The starting design is an antibody Fv set against a bacterial target, the transcription regulator AsnC/Lrp ligand binding domain-containing protein.

Target sequence: MIGLILLRLEAGKEEAVLAKIKDIKGVNKVQAVFGRWDLVATVEAQDLNALTSLVIKNIRAIDGVSATETLVSTAL

Starting design: VH: QVQLVQSGAEVKKPGASVKVSCKAFGYTFTDYIIHWVRQAPGQGLEWVGWIDPEKGTTKYAQKFQGRVTMTRDTSISTAYMELSRLRSDDTAVYYCARAGDDDFPEYLDVWGQGTMVTVSS VL: DIQMTQSPSSVSASVGDRVTIACRASQDINDYLNWYQQRPGKAPQLLIYAADTLESGVPSRFSGSGSGTDFTLTINSLQPEDFATYYCQQSLNVRLTFGGGTKLEIK

Computed backbone of the complex, before any changes:
Amino acid sequence: MIGLILLRLEAGKEEAVLAKIKDIKGVNKVQAVFGRWDLVATVEAQDLNALTSLVIKNIRAIDGVSATETLVSTAL
Amino acid sequence: QVQLVQSGAEVKKPGASVKVSCKAFGYTFTDYIIHWVRQAPGQGLEWVGWIDPEKGTTKYAQKFQGRVTMTRDTSISTAYMELSRLRSDDTAVYYCARAGDDDFPEYLDVWGQGTMVTVSS
Amino acid sequence: DIQMTQSPSSVSASVGDRVTIACRASQDINDYLNWYQQRPGKAPQLLIYAADTLESGVPSRFSGSGSGTDFTLTINSLQPEDFATYYCQQSLNVRLTFGGGTKLEIK
Repeated sequence: MIGLILLRLEAGKEEAVLAKIKDIKGVNKVQAVFGRWDLVATVEAQDLNALTSLVIKNIRAIDGVSATETLVSTAL
Repeated sequence: QVQLVQSGAEVKKPGASVKVSCKAFGYTFTDYIIHWVRQAPGQGLEWVGWIDPEKGTTKYAQKFQGRVTMTRDTSISTAYMELSRLRSDDTAVYYCARAGDDDFPEYLDVWGQGTMVTVSS
Repeated sequence: DIQMTQSPSSVSASVGDRVTIACRASQDINDYLNWYQQRPGKAPQLLIYAADTLESGVPSRFSGSGSGTDFTLTINSLQPEDFATYYCQQSLNVRLTFGGGTKLEIK
């Protein structure tokens, strides 16, 4: 299962957060973006519970992450 | 039956510390985040912080940063919140609450009964 | 941090009335908004999560609506047990915040 995690960061924390999020098992790709969000992380997880746990326990816990939103991919 | 049971009421003097316990029953303690929320008499709810019982990682509200410490003992399925350098406006009922994990919004689906902490000289 | 503003701070109503309670976020929180009921002397209980999803066991007379910054809790046909204080709470920000509460009193 693939999720896109939108991240909003505290000012001045961008490089530190990027370094930490890249090291999380299951995070395949991280991109800086412009707009309301600062980063988009592509995350692979076994199921919805694993994805949610990774977001809440690993991503949202990073010092410098202020907000997240999760988009779950669906097959078309 | 999923349940959170908290330690009893405490009376403290200004400048002291208090440590409140929250014991989990009926589920795997390390699978769920524990939040702490307080309520001063006649007032609303105020989020204090959370702890991941598995890893021991924490996040605190800015207001409490430097005065609160959240810990846990996984061998007895118990979370702790310690608040130091108490002052009279820390008088409140302190709740522990479990975050649900069915969906993405963090919501608090199981609450402890609350622990009254009174700070008076 | 995200500020949550509830209105009104209190409301008087009769059994059978329809009541609405408003909650406003200081910034767009999408649907990351939860509602809690607190009866006097009791711990809060979850009513609604994700703005409009009823928690298991919550009566269908409760409903939630809204997204972005403006949210509403509606209670249709008030029952005696509904006289309590209601809180909204956002979870978009990693630091959770609650509204100031709305006390629903019997007229």

Residues are numbered sequentially along each chain, not by an antibody scheme. Every structure and outcome here is computed, and none has been checked by experiment.

The heavy chain sits mainly over a helical stretch of the target. Its CDR-H1 and CDR-H2 loops surround target K57: the backbones of T30 and D31 hydrogen-bond to it, I33 lies against it, and D52 and E54 form salt bridges with it. Heavy-chain W50 and K59 rest on target A61. In CDR-H3, F104 meets target T52 and T70, while E106 leans on target I56 and pairs with target R60.

The light chain follows a target strand. In CDR-L3, L92 and V94 make backbone-to-backbone hydrogen bonds with target T68 and S66, and the backbone of residues 91 to 93 holds target R60. In CDR-L1, N30 and Y32 meet target E69. Light-chain Q27, D28 and R95 add polar links to target R8, R36 and E10, respectively.

Each round edits the best design so far, called the reference, and is judged against it.

Round 1 makes the edit heavy-chain I33→D, and predicted binding is far weaker. The isoleucine in CDR-H1 lies against target K57, whose long hydrocarbon stem suits a nonpolar neighbour. Aspartate might seem a natural partner for lysine, but it is shorter and costly to shield from water. That explanation is only an inference, since the variant cannot be placed reliably on the target. The starting design remains the reference.

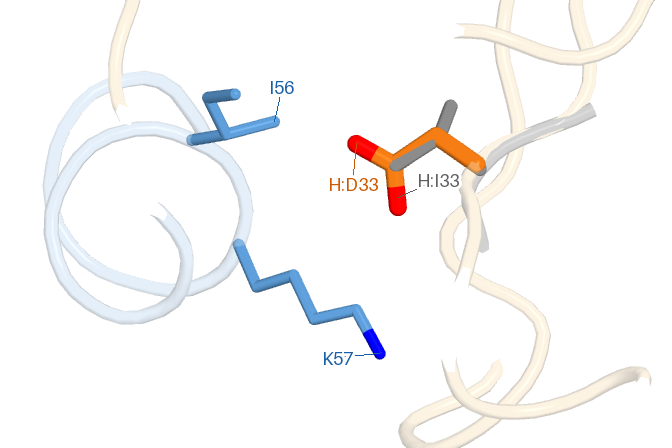
Heavy-chain I33→D overlaid on the earlier pose, with the old side chain in gray, the new one in orange, and target I56 and K57 in blue. Only one of the repeated predictions is pictured each time, with dashes for its possible hydrogen bonds; the text counts only contacts that most of the models share.

Round 2 tries light-chain Y32→F, which scores far below the reference. The tyrosine rests on target E69 and hydrogen-bonds to the backbone of target T70. Phenylalanine keeps the ring and lacks only the hydroxyl, which suggests that this hydrogen bond matters a great deal, although the variant yields no trustworthy pose to inspect. The edit is dropped.

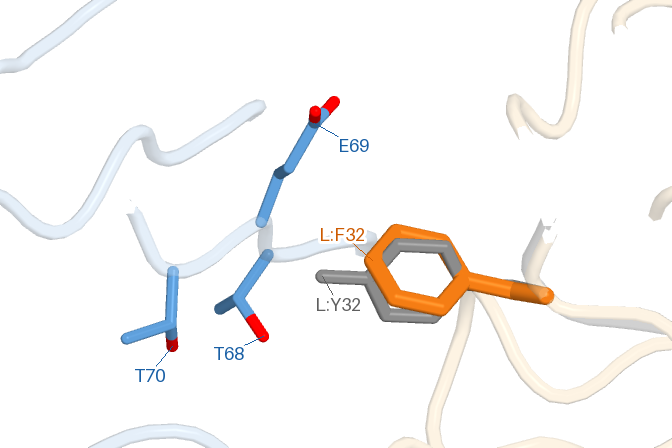
Light-chain Y32→F overlaid on the earlier pose, beside target T68, E69 and T70.

In round 3, heavy-chain D101→Y is predicted to strengthen binding greatly. The aspartate in CDR-H3 only grazes target N49 and T52, whereas tyrosine lies across T52, S53 and I56 on the target helix. Heavy-chain I33 also gains contact with target I56. A broad ring probably covers this uncharged patch better than a small carboxylate can. This variant becomes the reference.

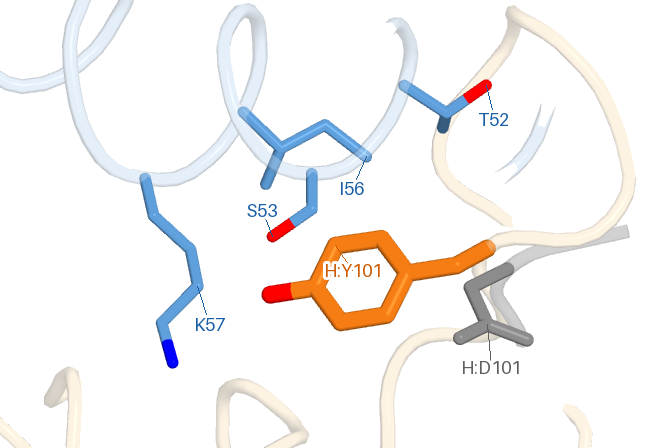
Heavy-chain D101→Y with target T52, S53, I56 and K57.

Round 4 combines heavy-chain K55→L/Y101→D and scores far below the reference. Position 55 in CDR-H2 only skims target K57 and N58 with either side chain. At position 101, aspartate gives up the ring's hold on the helix, and heavy-chain I33 loses contact with target K57. Given round 3, the reversal at 101 is the likely cause, while the leucine's own effect is unknown. Neither edit is kept.

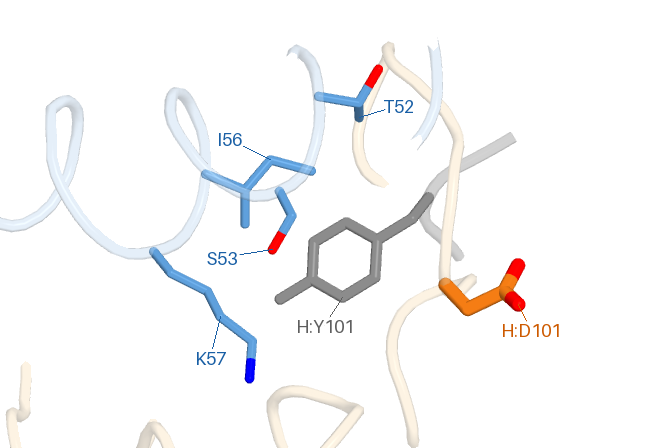
Heavy-chain Y101→D with target T52, S53, I56 and K57.

Round 5 tests heavy-chain I33→Y/light-chain V94→W, a pair predicted to be very harmful. In the reference, the isoleucine sits against target I56 and K57, and the valine against target R60, V65 and S66. Both replacements are much bulkier and may not fit, but no dependable pose emerges and the blame cannot be divided. The reference stands.

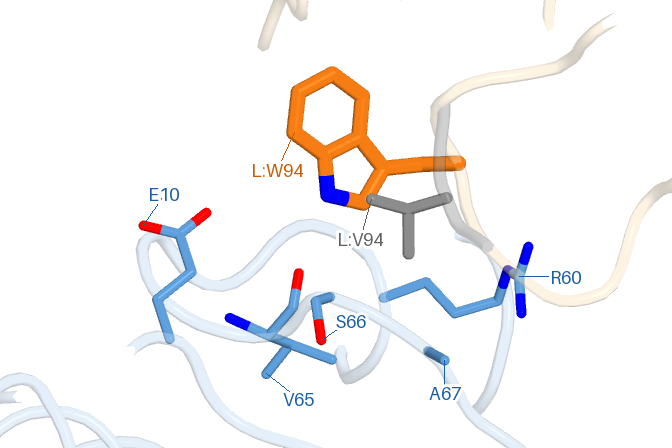
Light-chain V94→W overlaid on the earlier pose, among target E10, R60, V65, S66 and A67.

Round 6 brings heavy-chain F104→G/P105→Y/light-chain N93→D, and predicted binding is stronger. In the reference, F104 touches target L48, L51, T52, T70 and V72. Glycine surrenders that packing and instead hydrogen-bonds through its backbone to target T52. The new Y105 brushes target T52 and I56, where proline had no lasting contact, and light-chain position 93 keeps its backbone bond to target R60. Elsewhere, heavy-chain D103 settles against target L48, and light-chain D28 against target R36.

Adding glycine and removing proline may let CDR-H3 bend into a better fit, though no edit can be credited separately. All three pass into the reference.

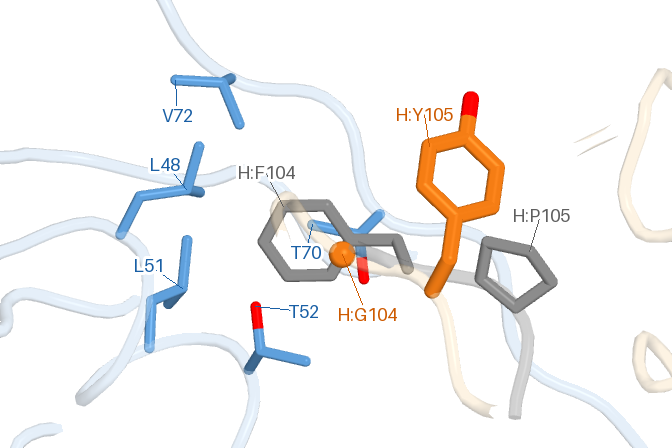
Heavy-chain F104→G/P105→Y with target L48, L51, T52, T70 and V72.

In round 7, light-chain S91→T is predicted to be harmless, scoring about level with the reference. Both residues bond to target R60 through the backbone, so an extra methyl group apparently makes little difference. The reference keeps its serine.

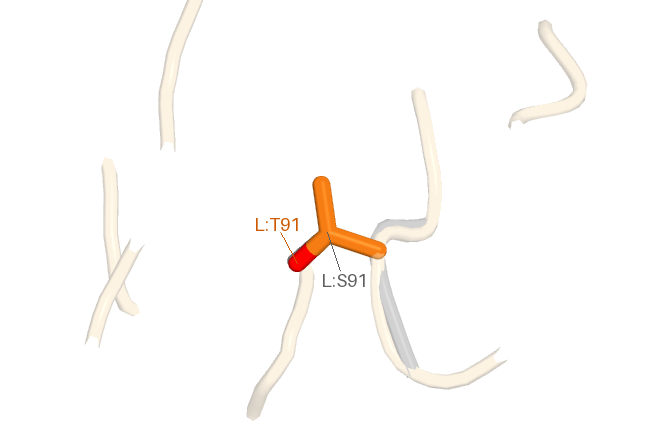
Light-chain S91→T, with no target residue near enough to be drawn.

Round 8 tries heavy-chain Y107→W/light-chain D93→T, which scores above the reference. Threonine preserves the backbone bond to target R60 and adds packing against target A67, a small nonpolar residue that plausibly suits its methyl group. Neither ring at heavy-chain position 107 has a lasting target contact, yet the heavy chain's contacts shift. Its Y101 and D102 gain hydrogen bonds with target N49, its D52 closes against target K57, and its D103 leaves target L48. The tryptophan could be acting through loop shape, so the credit stays with the pair. Both edits are carried forward.

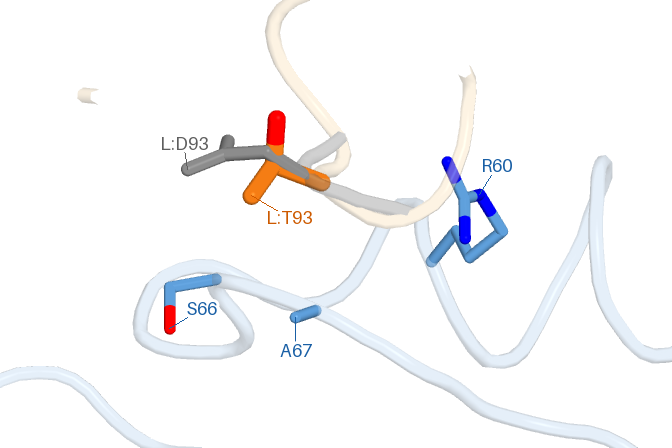
Light-chain D93→T with target R60, S66 and A67.

With heavy-chain K59→H/light-chain V94→Q in round 9, predicted binding is weaker. Histidine loses the lysine's contact with target A61. Glutamine keeps the backbone pairing with target S66 and adds a hydrogen bond to the backbone of target V65, but the valine's packing disappears. So do the salt bridge from light-chain R95 to target E10 and the packing of heavy-chain D52 against target K57. The new polar bond seems not to repay these losses, and both edits are dropped.

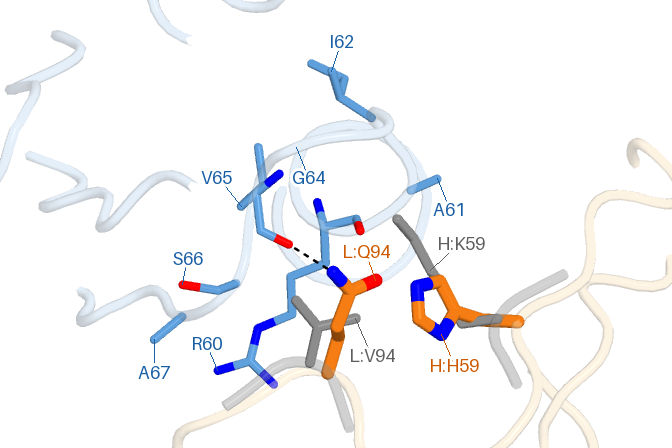
Light-chain V94→Q/heavy-chain K59→H with target R60, A61, V65, S66 and their neighbours.

Round 10 makes heavy-chain Y32→D/light-chain V94→Q and scores far below the reference. This tyrosine, in CDR-H1, only grazes target K57, and aspartate makes no lasting contact. The glutamine again bonds to the backbone of target V65, this time still leaning on target R60. Heavy-chain D31 gains a backbone bond to target K57, but heavy-chain Y101 and D102 lose contacts with target N49. The larger drop than in round 9 hints that the tyrosine helps support CDR-H3, although it is not tested alone. The reference is unchanged.

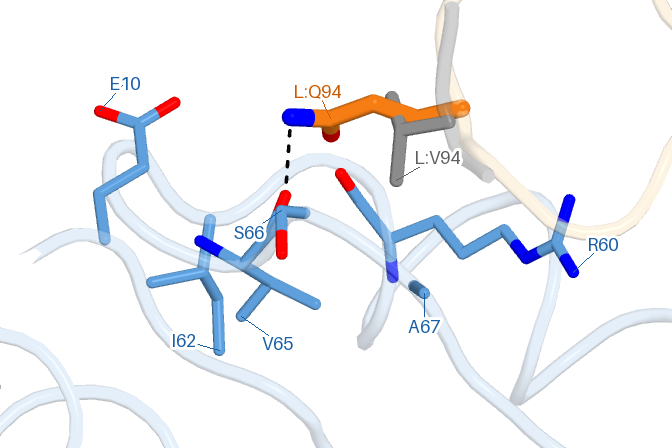
Light-chain V94→Q with target E10, R60, I62, V65, S66 and A67.

In round 11, heavy-chain I33→A/D102→Y is predicted to weaken binding. Alanine falls short of target I56 and K57, which isoleucine reaches. Tyrosine at 102 still lies against target N49 but lacks the aspartate's hydrogen bond to its backbone. Heavy-chain Y101 and D103 also lose their backbone bonds to the helix, while heavy-chain K59 gains a bond to the backbone of target R60. Either the lost packing or the loosened CDR-H3 could explain the result. Neither edit is retained.

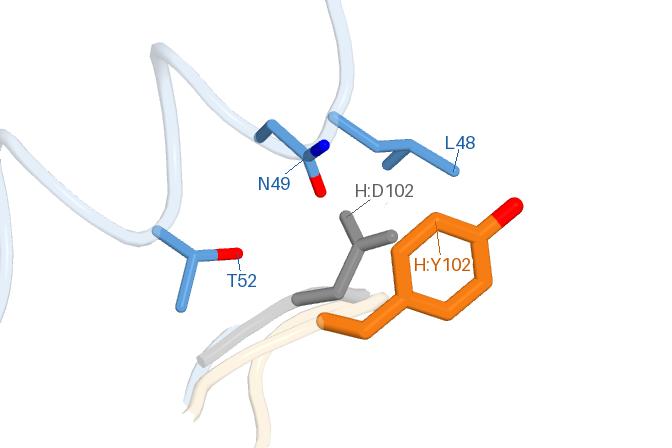
Heavy-chain D102→Y with target L48, N49 and T52.

Round 12 applies heavy-chain D52→L/Y101→A/light-chain D28→T, a set predicted to be harmful. Leucine still touches target K57 but cannot form a salt bridge. Heavy-chain T30, I33 and E54 also lose their links to that lysine, as heavy-chain D31 gains one. Alanine barely reaches the helix that Y101 covers, and threonine gives up the salt bridge and packing with target R36. With several sites disturbed together, the cost of each is unclear. The reference stays.

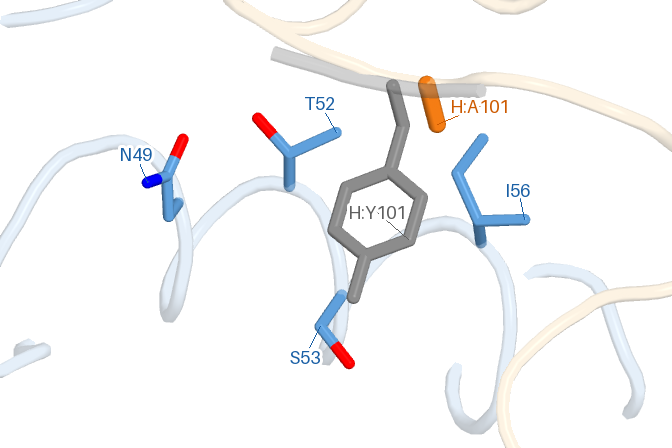
Heavy-chain Y101→A with target N49, T52, S53 and I56.

Round 13 tests heavy-chain Y101→S alone, and it scores below the reference. The tyrosine spans target N49, T52, S53 and I56, while serine merely skims T52 and I56. Neighbouring heavy-chain D102 lets go of target N49, although light-chain L92 picks up target W37. Since serine also has a hydroxyl, the tyrosine's value probably lies in its reach and ring surface. Y101 stays.

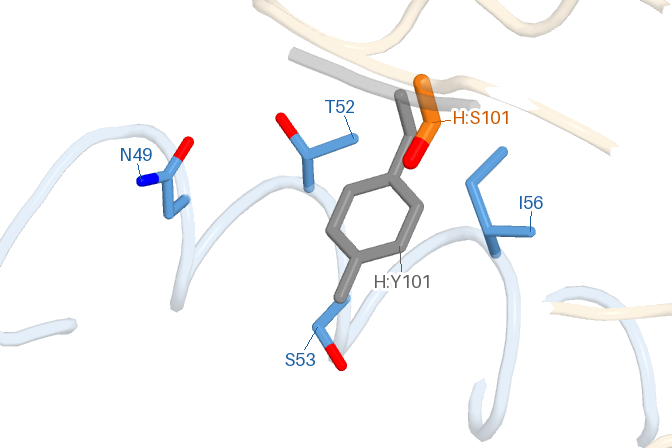
Heavy-chain Y101→S with target N49, T52, S53 and I56.

Round 14 introduces heavy-chain K59→M/E106→L, and predicted binding is far weaker. In the reference, the lysine rests on target A61 and the glutamate on target I56. Nonpolar replacements look reasonable for such partners, so these contacts do not explain the result, and the variant has no reliable pose. The charges may have another role, as the pairing of E106 with target R60 in the starting design hints. Both edits are discarded.

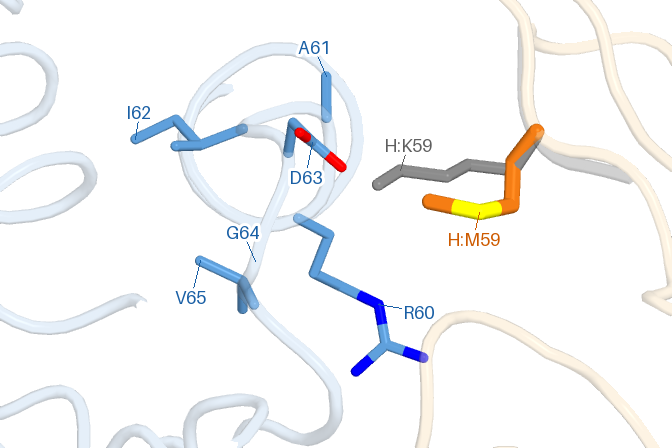
Heavy-chain K59→M overlaid on the earlier pose, beside target residues R60 through V65.

In round 15, light-chain Y32→P is predicted to weaken binding severely. Proline retains neither the packing against target E69 nor the bond to the backbone of target T70, and its rigid ring may also distort CDR-L1. The disturbance extends to heavy-chain Y101 and D102, which lose contacts with target N49. The reference keeps the tyrosine.

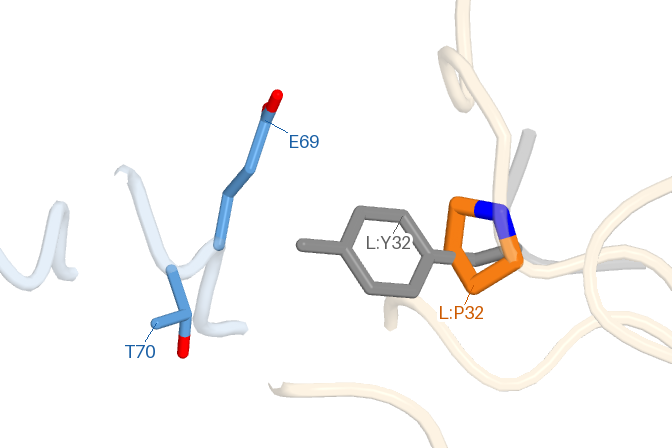
Light-chain Y32→P with target E69 and T70.

Round 16 pairs heavy-chain D52→R/light-chain Y32→N and scores far below the reference. Arginine still touches target K57 but replaces a salt bridge with a like charge. That lysine loses its bonds to heavy-chain T30 and E54 and engages heavy-chain D31 and Y101 instead. Asparagine only brushes target E69 and makes no bond to target T70. Rounds 2 and 15 suggest that losing the tyrosine could suffice for the drop, though charge repulsion may add to it. Neither edit survives.

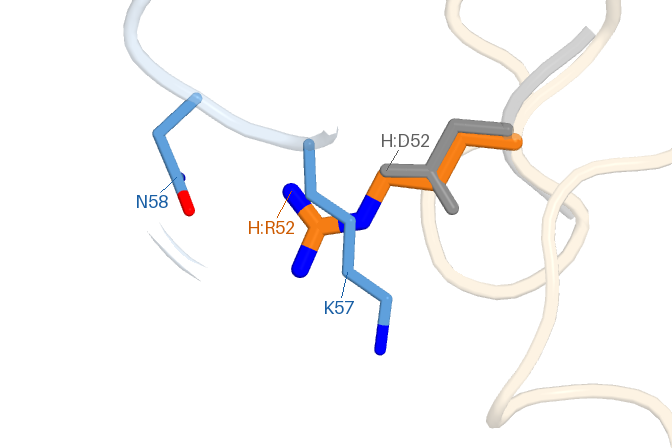
Heavy-chain D52→R with target K57 and N58.

With light-chain L92→Q in round 17, predicted binding is essentially unchanged. The backbone bonds to target R60 and T68 persist. Glutamine adds packing against target W37 and a hydrogen bond to target E69, while light-chain Q27 loses its bond to target R8. The gains and the loss may offset each other, and leucine remains in the reference.

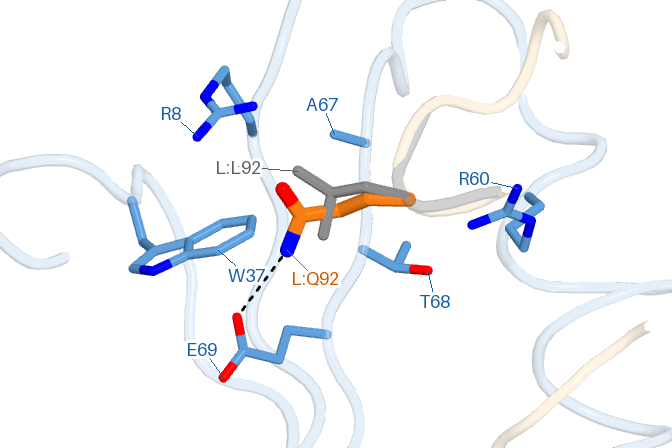
Light-chain L92→Q with target R8, W37, R60, A67, T68 and E69.

Round 18 tries heavy-chain D52→Y, which scores about the same as the reference. Tyrosine lies against target K57 without the aspartate's salt bridge. As in round 16, the lysine trades heavy-chain T30 and E54 for heavy-chain D31 and Y101. Its salt bridges therefore appear replaceable, perhaps because aromatic packing and new hydrogen bonds compensate. The edit is not adopted.

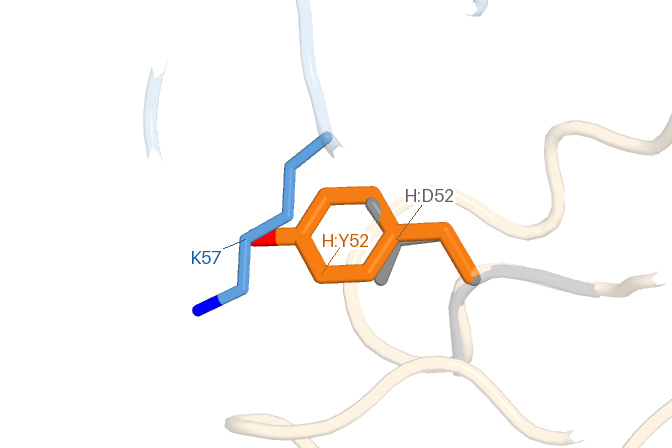
Heavy-chain D52→Y with target K57.

The best design overall is the reference set in round 8. Relative to the start, it carries heavy-chain D101→Y/F104→G/P105→Y/Y107→W/light-chain N93→T. Its predicted binding is far stronger than that of the starting design, and its interface is modelled with confidence.

Final design: VH: QVQLVQSGAEVKKPGASVKVSCKAFGYTFTDYIIHWVRQAPGQGLEWVGWIDPEKGTTKYAQKFQGRVTMTRDTSISTAYMELSRLRSDDTAVYYCARAGYDDGYEWLDVWGQGTMVTVSS VL: DIQMTQSPSSVSASVGDRVTIACRASQDINDYLNWYQQRPGKAPQLLIYAADTLESGVPSRFSGSGSGTDFTLTINSLQPEDFATYYCQQSLTVRLTFGGGTKLEIK

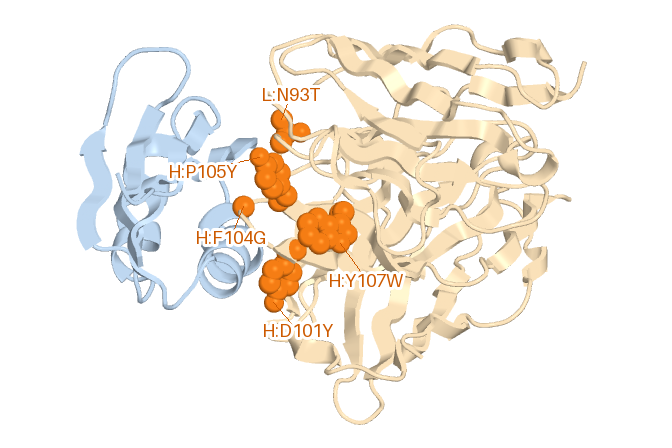
The whole final complex, with the target in pale blue, the binder in pale orange, and the side chains that differ from the start as orange spheres.

Against this target, the predictions favor a binder that covers the helix from N49 to K57 while pairing with the strand from S66 to T70. The clearest side-chain preferences come from single edits. Heavy-chain position 101 does best with a broad tyrosine ring over target T52, S53 and I56. Light-chain position 32 calls for tyrosine, hydroxyl included, to reach the backbone of target T70. Heavy-chain position 33 favors nonpolar isoleucine over aspartate, and combinations with smaller or larger residues there also score lower.

Grouped edits give softer guidance. They favor heavy-chain G104, Y105 and W107 in a CDR-H3 that hydrogen-bonds to target N49 and T52, along with compact light-chain T93 and V94 on the strand. Light-chain positions 91 and 92 work largely through their backbones and tolerate the replacements tried, while heavy-chain position 52 accepts aspartate or tyrosine beside target K57.

The predictions argue against small or acidic residues at heavy-chain 33 and 101, and against replacing light-chain Y32. Less certainly, they discourage bulky or polar residues at light-chain 94, aspartate at heavy-chain 32, and removing the charges of heavy-chain K59 and E106 together.